# A nanobody against a copper-translocating P-type ATPase

The target, from the copper-translocating P-type ATPase of Actinobacillus delphinicola: MKTTVLKLSELSCGHCVASTKKALEAVPGVVSADVTIDKAIVLGDVDAHALIKAVKDAGYKAQLENDDHTIVLNLSDLSCDHCVGTTKKALEAVPGVSDVQVSLNKAIVKGDASPEALITAVEKAGYKATLASAK

The starting nanobody, numbered sequentially rather than by an antibody scheme: QVQLQESGGGLVEAGGSLRLSCLGSGLLSSFNAMGWFRQAPGKEREFVASIFLSYGSTNYADSVKGRFTISRDNAKNTVYLQMSSLKPEDTAVYYCAGFNRYGYEVWGQGTQVTVSS

Folding the sequences together gives this model.
Amino acid sequence: MKTTVLKLSELSCGHCVASTKKALEAVPGVVSADVTIDKAIVLGDVDAHALIKAVKDAGYKAQLENDDHTIVLNLSDLSCDHCVGTTKKALEAVPGVSDVQVSLNKAIVKGDASPEALITAVEKAGYKATLASAK
Amino acid sequence: QVQLQESGGGLVEAGGSLRLSCLGSGLLSSFNAMGWFRQAPGKEREFVASIFLSYGSTNYADSVKGRFTISRDNAKNTVYLQMSSLKPEDTAVYYCAGFNRYGYEVWGQGTQVTVSS
């Protein structure tokens, strides 16, 4: 289960917010939604296209929010907590990195570091990384 | 990296109250949303309440609206579930969980709540 973040447009009032919230919560797999004039955060295992369609059918516009300051890596060859800690330290050492979250199969990196620098740091630590959400 | 630990469960009479606590070992701001879920024996785990950490927006399952309140204390790195007017059907293991946009998902071990009639 995850949160999906949408950028909203063409909402002008609290009624629009309430209508959008109802529309999103009606999509199968949505657990709950937080809606403002310009953003929705949706908790659930749901395809983003279904959420965007629900907002459009309600009379508004949505798109998946781009996060140019966050890079997600798929990790492989990690098998233990020591590997997670080593990977985290390697990523934290890359210039421009402000925050790192690491599990056995993902790294979530905030900051201005390039994807190439992050992948290189993981590979130097002895593991493999690929880019999961580069747009 | 973040671990969640529930506390405050126990045995209570119908109509009574309990407060559950969810303590984080790391910053809860690592999540976009946190929530409470429950599972009764032989049933699927169900949503109880959520709090979105950007604006503090809260949501509740219909079965608990008006009786339960989710809240947070950033200074104590803790999320609470205040339960009032408890009913036997509220008997379950209650889980605290946190989620972000990239599939980082953390669950506590659960705390038993038993409501006697």

The site centred on a set of target strands. The binder's CDR2 lay across target S32 to T36, I41 and L43, while CDR1 and CDR3 met at target T3. CDR3 also reached target E65, D67 and residues further along the chain.

All structures and outcomes here were predicted by computer, and none was measured. Each trial mutated the best design so far, called the parent.

## CDR3 and the face of the strands

Trial 1 combined R101K and G103I. Binder R101 touched target V5, formed a salt bridge with E65 and bonded to its backbone, while binder G103 only grazed the target. Swapping in the pair gave a weaker predicted binder. The pose shifted, K101 paired with target D112 instead, and I103 found no stable partner. Lysine may be unable to reproduce arginine's spread of hydrogen bonds, though either mutation could be responsible.

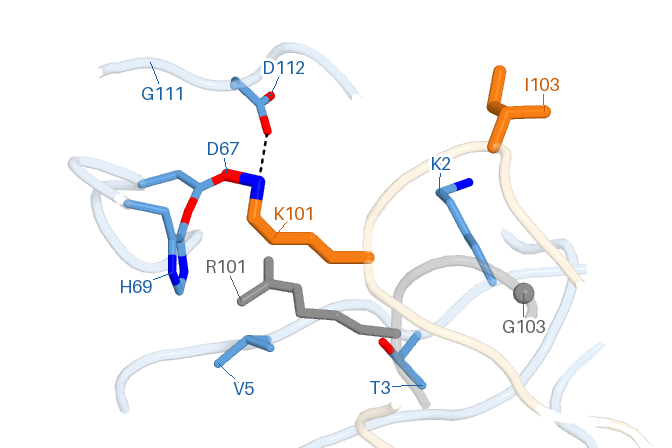
R101K and G103I near target T3, H69 and D112, with old side chains gray, new ones orange and target residues blue. In every panel, a dashed line is a polar contact in that particular model; only those that persist from model to model count as bonds in the text.

Trial 2 paired F99V with E105Y. Binder F99 rested against target M1 and L43, and binder E105 hydrogen-bonded to the M1 backbone. With both in place, the target was predicted to be engaged far worse than by the parent. No reliable pose emerged, so lost packing and a lost bond are only candidate explanations.

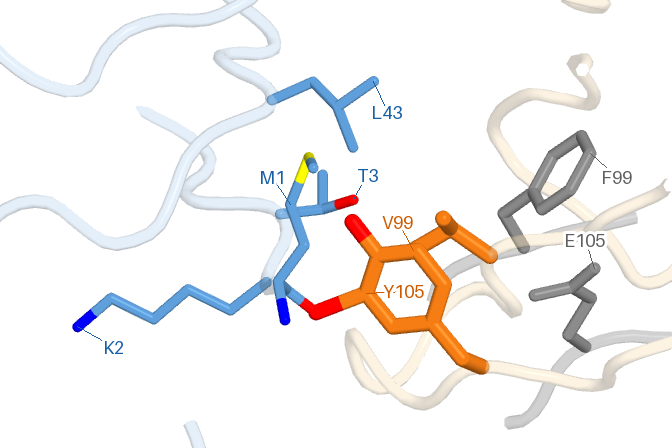
F99V and E105Y beside target M1, K2, T3 and L43.

Trial 3 made S50L and F52Y. Binder S50 hydrogen-bonded to target S32, and the F52 ring covered target S32, A33, D34, I41 and L43. The mutant's predicted binding was diminished. L50 reached target L43 but gave up the S32 bond, while Y52 added bonds to target S32 and the I41 backbone. These may not have repaid the cost of burying a hydroxyl, or the leucine may have been at fault.

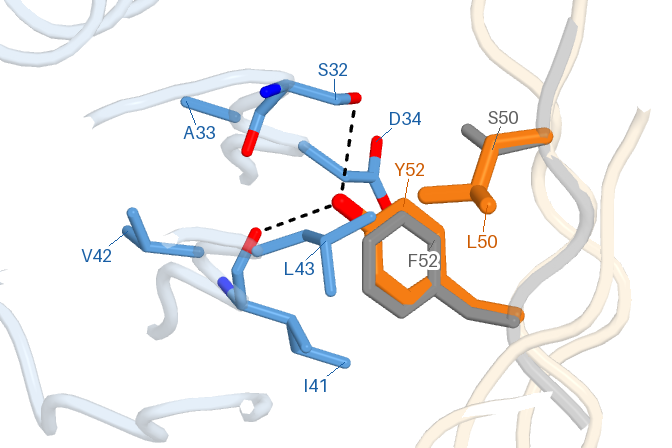
S50L and F52Y near target S32, I41 and L43, with the old binder laid onto the new pose.

Trial 4 was Y102F alone. Binder Y102 hydrogen-bonded to target D67 and lay against T70, V72 and I108. If tested, this variant would be expected to come out behind the parent. The pose moved, and the ring settled among target H69, I71, S114 and P115. The hydroxyl had probably helped locate the loop.

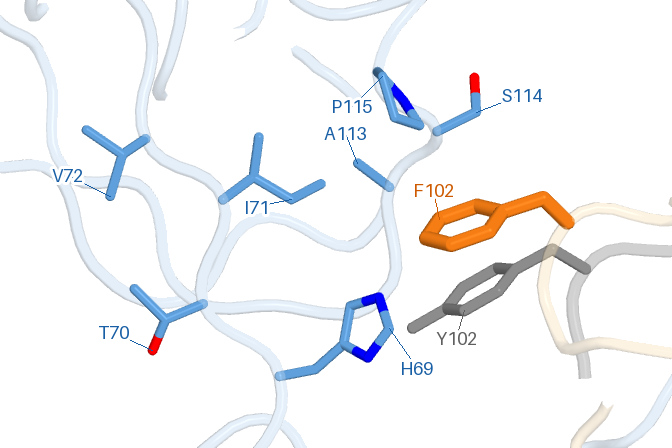
Y102F among target H69, T70, I71, V72, S114 and P115.

Trial 5 introduced F52R and Y104F, changing the binder ring over target S32 to D34 and the one against target Q101 and I108. Carrying both, the binder was predicted to bind far worse than the parent, and it could not be placed with confidence. Putting a charge where a ring had packed is a plausible cause, but Y104F was not tried separately.

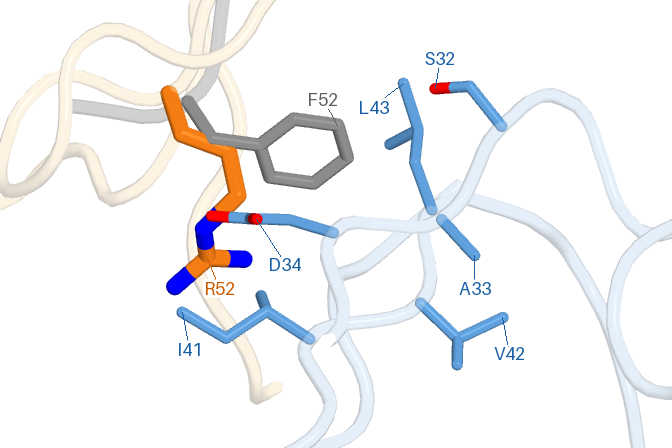
F52R near target S32, D34 and I41, with the variant laid onto the parent's pose.

Trial 6 made R101Y, replacing the binder arginine that contacted target V5 and E65. The computed change in binding was a large decrease. Y101 kept only the backbone hydrogen bond to target T3. A neutral ring cannot form a salt bridge, and since lysine had also let go of E65, arginine's shape probably mattered along with its charge.

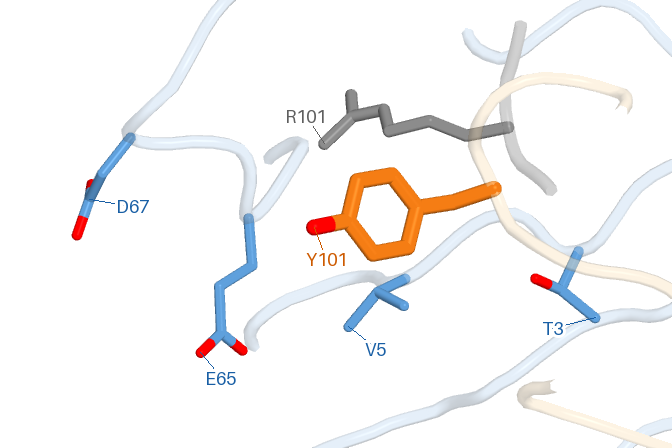
R101Y with target T3, V5, E65 and D67.

Trial 7 combined F52V and E105D, shortening the binder side chains that covered the target strands and bonded to the target M1 backbone. The swap left a much weaker predicted binder, with no dependable pose. Valine covers less surface and aspartate has less reach, and either could have mattered.

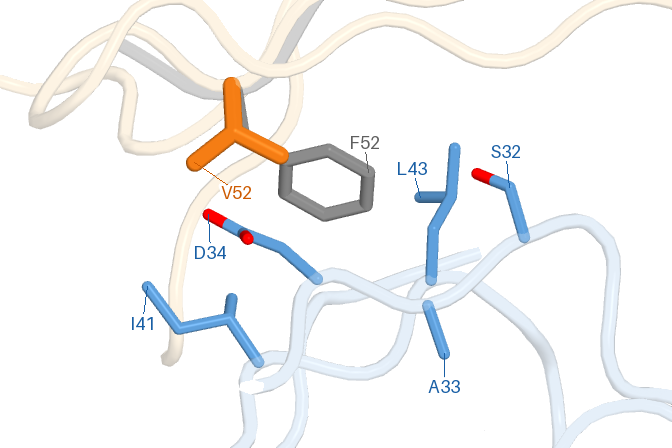
F52V near target S32, I41 and L43, with the variant laid onto the parent's pose.

## Around target T3

Trial 8 was N100V. Binder N100 paired with target T3 through its backbone and also hydrogen-bonded to target Q101. With valine in place, modelled engagement was worse than the parent's. The T3 bonds survived, but the Q101 bond went, the pose shifted, and binder Y102 left target T70, V72 and I108. The asparagine may have helped orient CDR3.

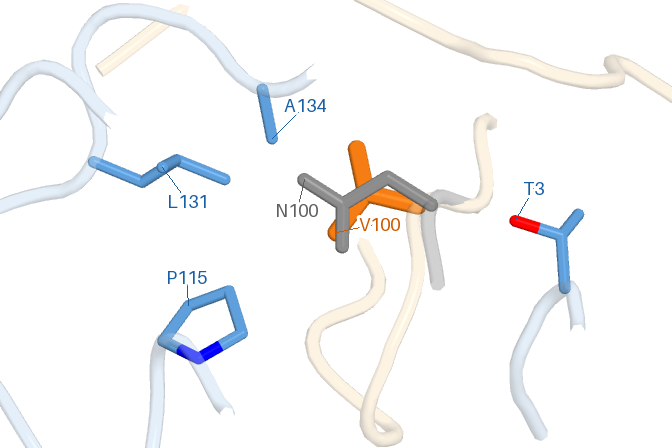
N100V with target T3, P115, L131 and A134, with the old binder laid onto the new pose.

Trial 9 made N32I in CDR1, where the binder's asparagine both touched and hydrogen-bonded to target T3. Predicted binding of the mutant was sharply diminished, and no trustworthy pose remained. Isoleucine's side chain cannot hydrogen-bond, which suggests that the threonine wanted a polar partner.

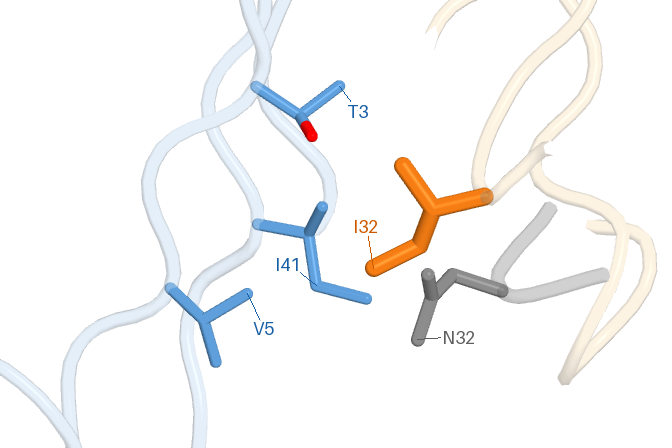
N32I beside target T3, V5 and I41.

Trial 10 joined N32D to R101Y, altering that same T3 partner and the binder's link to target V5 and E65. In a test, the pair would be expected to trail the parent. D32 kept its bond and packing with target T3, while Y101 met target H69 in a shifted pose. The setback was smaller than with R101Y alone, so aspartate appeared tolerable, consistent with a need for polarity at binder position 32.

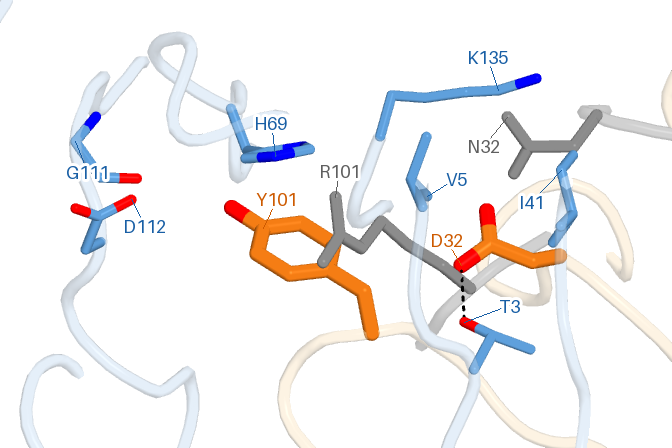
N32D and R101Y near target T3, V5, I41 and H69.

## CDR2 and the neighbouring loops

Trial 11 combined S50L and Y102Q. Binder S50 had bonded to target S32, and binder Y102 had bonded to target D67 while packing nearby. Carrying these mutations, the binder was computed to bind worse than the parent. L50 again traded target S32 for L43, and Q102 kept the D67 bond without the ring's packing. Position 102 may have needed both ring and hydroxyl, although S50L clouds that reading.

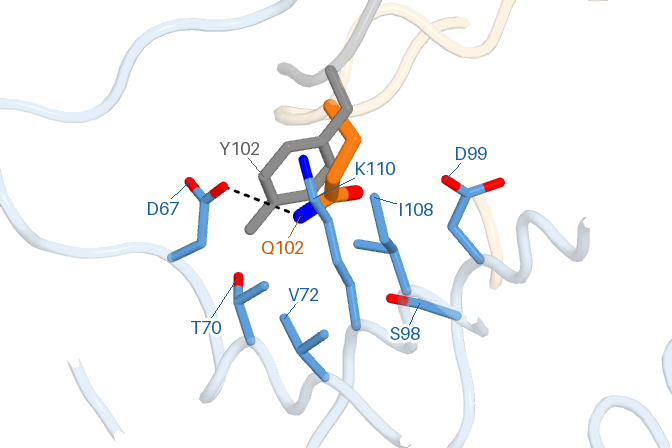
Y102Q with target D67, T70, V72 and I108.

Trial 12 made F52G and Y104H, at the binder rings lying on the target strands and against target Q101 and I108. Predicted binding fell steeply, leaving no pose firm enough to interpret. Glycine removes the whole side chain, and every variant without a ring at position 52 had fared very poorly, though each carried a second mutation.

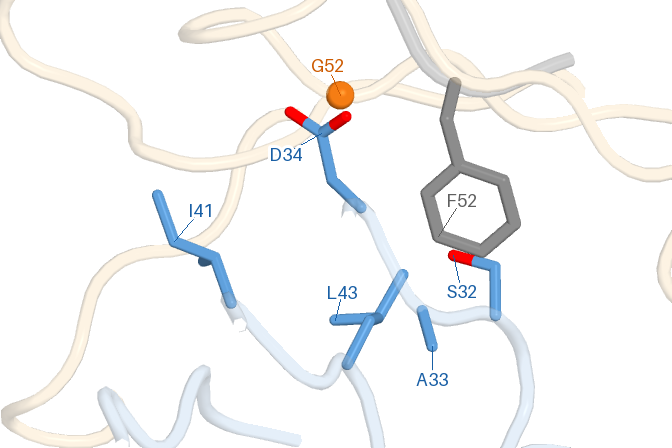
F52G over target S32, A33, D34, I41 and L43.

Trial 13 paired S30N with S50T. Binder S30 only brushed target Q101, and binder S50 hydrogen-bonded to target S32. Swapping in both produced a stronger predicted binder, which became the new parent. N30 now rested against target Q101, and T50 kept the S32 bond while also packing against it. Binder N59 exchanged packing for a hydrogen bond to S32, and binder F52 lost target L43. Unlike leucine, threonine adds bulk while keeping the hydroxyl, which may have helped, but the credit cannot be divided between the two mutations.

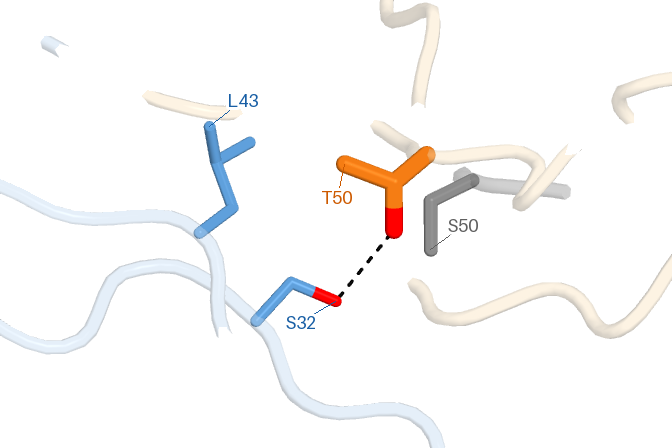
S50T beside target S32 and L43.

Trial 14 added Y55R to this parent, whose Y55 lay against target T36. With arginine in place, the target was predicted to be engaged better, and the mutation was carried forward. R55 kept the T36 contact and formed a salt bridge with target D34. Its long chain can pack while its tip pairs with an acid, and this apparently outweighed losses elsewhere, including the bond from binder N100 to target Q101.

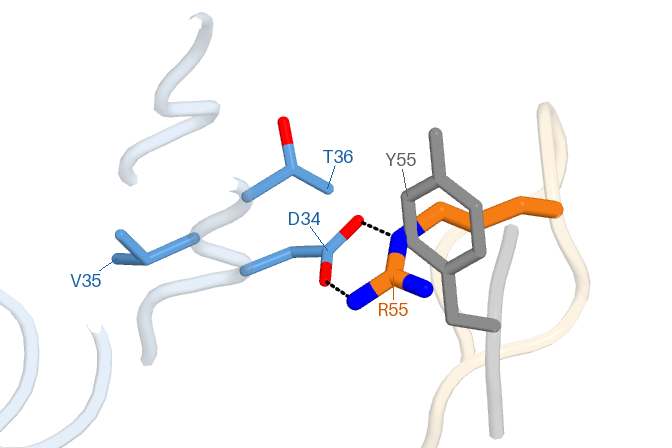
Y55R with target D34, V35 and T36.

Trial 15 put R101Y into the updated parent, where binder R101 touched target V5 and bonded to the E65 backbone. The mutant's modelled binding was diminished. The pose shifted, and Y101 again held only its backbone bond to target T3. This parent showed no E65 salt bridge, so arginine's packing and hydrogen bonding probably counted in their own right.

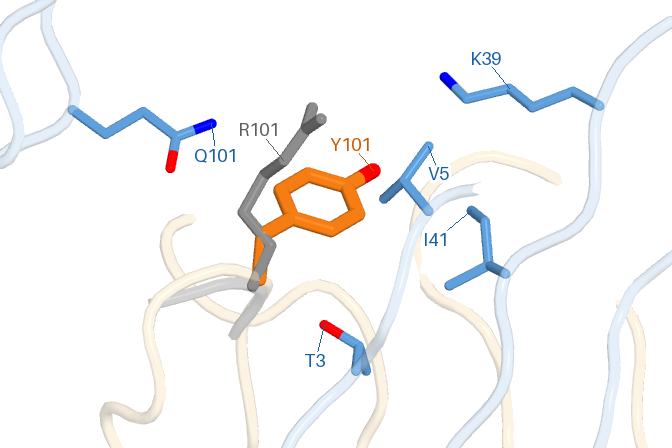
R101Y near target T3, V5 and I41, with the old binder laid onto the new pose.

## The whole interface

The best design came from trial 14 and carried S30N, S50T and Y55R. It was predicted to bind far better than the starting nanobody, with a confidently modelled interface.

Its sequence: QVQLQESGGGLVEAGGSLRLSCLGSGLLSNFNAMGWFRQAPGKEREFVATIFLSRGSTNYADSVKGRFTISRDNAKNTVYLQMSSLKPEDTAVYYCAGFNRYGYEVWGQGTQVTVSS

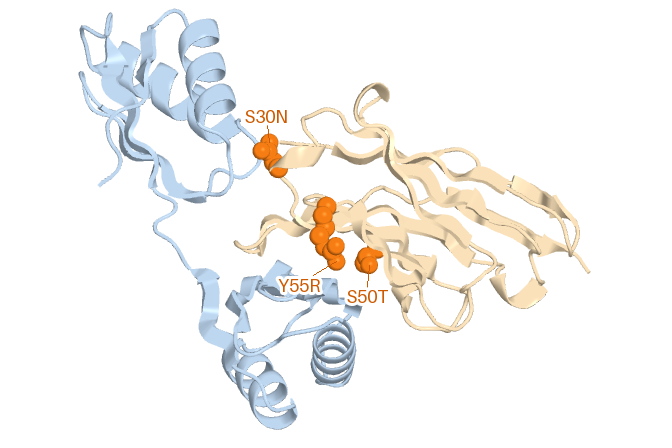
The final complex, with the target pale blue, the binder pale orange and the side chains changed by S30N, S50T and Y55R as orange spheres.

The predictions favored a binder that held two patches of the target's strands. Across target S32 to T36, they favored a small hydroxyl-bearing residue at binder position 50, phenylalanine at 52 and arginine at 55 to meet target D34. Only the arginine's effect was isolated. Binder S57 and N59 added hydrogen bonds, and framework F37 and F47 covered target V31.

Along target M1 to V5, they favored a polar residue at binder position 32, asparagine at 100 with its backbone paired to target T3, and arginine at 101 reaching target E65. Binder F99 and E105 held target M1. Binder N30, Y102 and Y104 were not among the final contacts, although tyrosine had been preferred at 102 in the starting design.

The predictions argued against removing the rings at binder 52 or 99, putting hydrophobic residues in place of the hydrogen-bonding ones at 32, 50 or 100, and replacing R101. They favored mutations that kept a residue's existing contact and added another.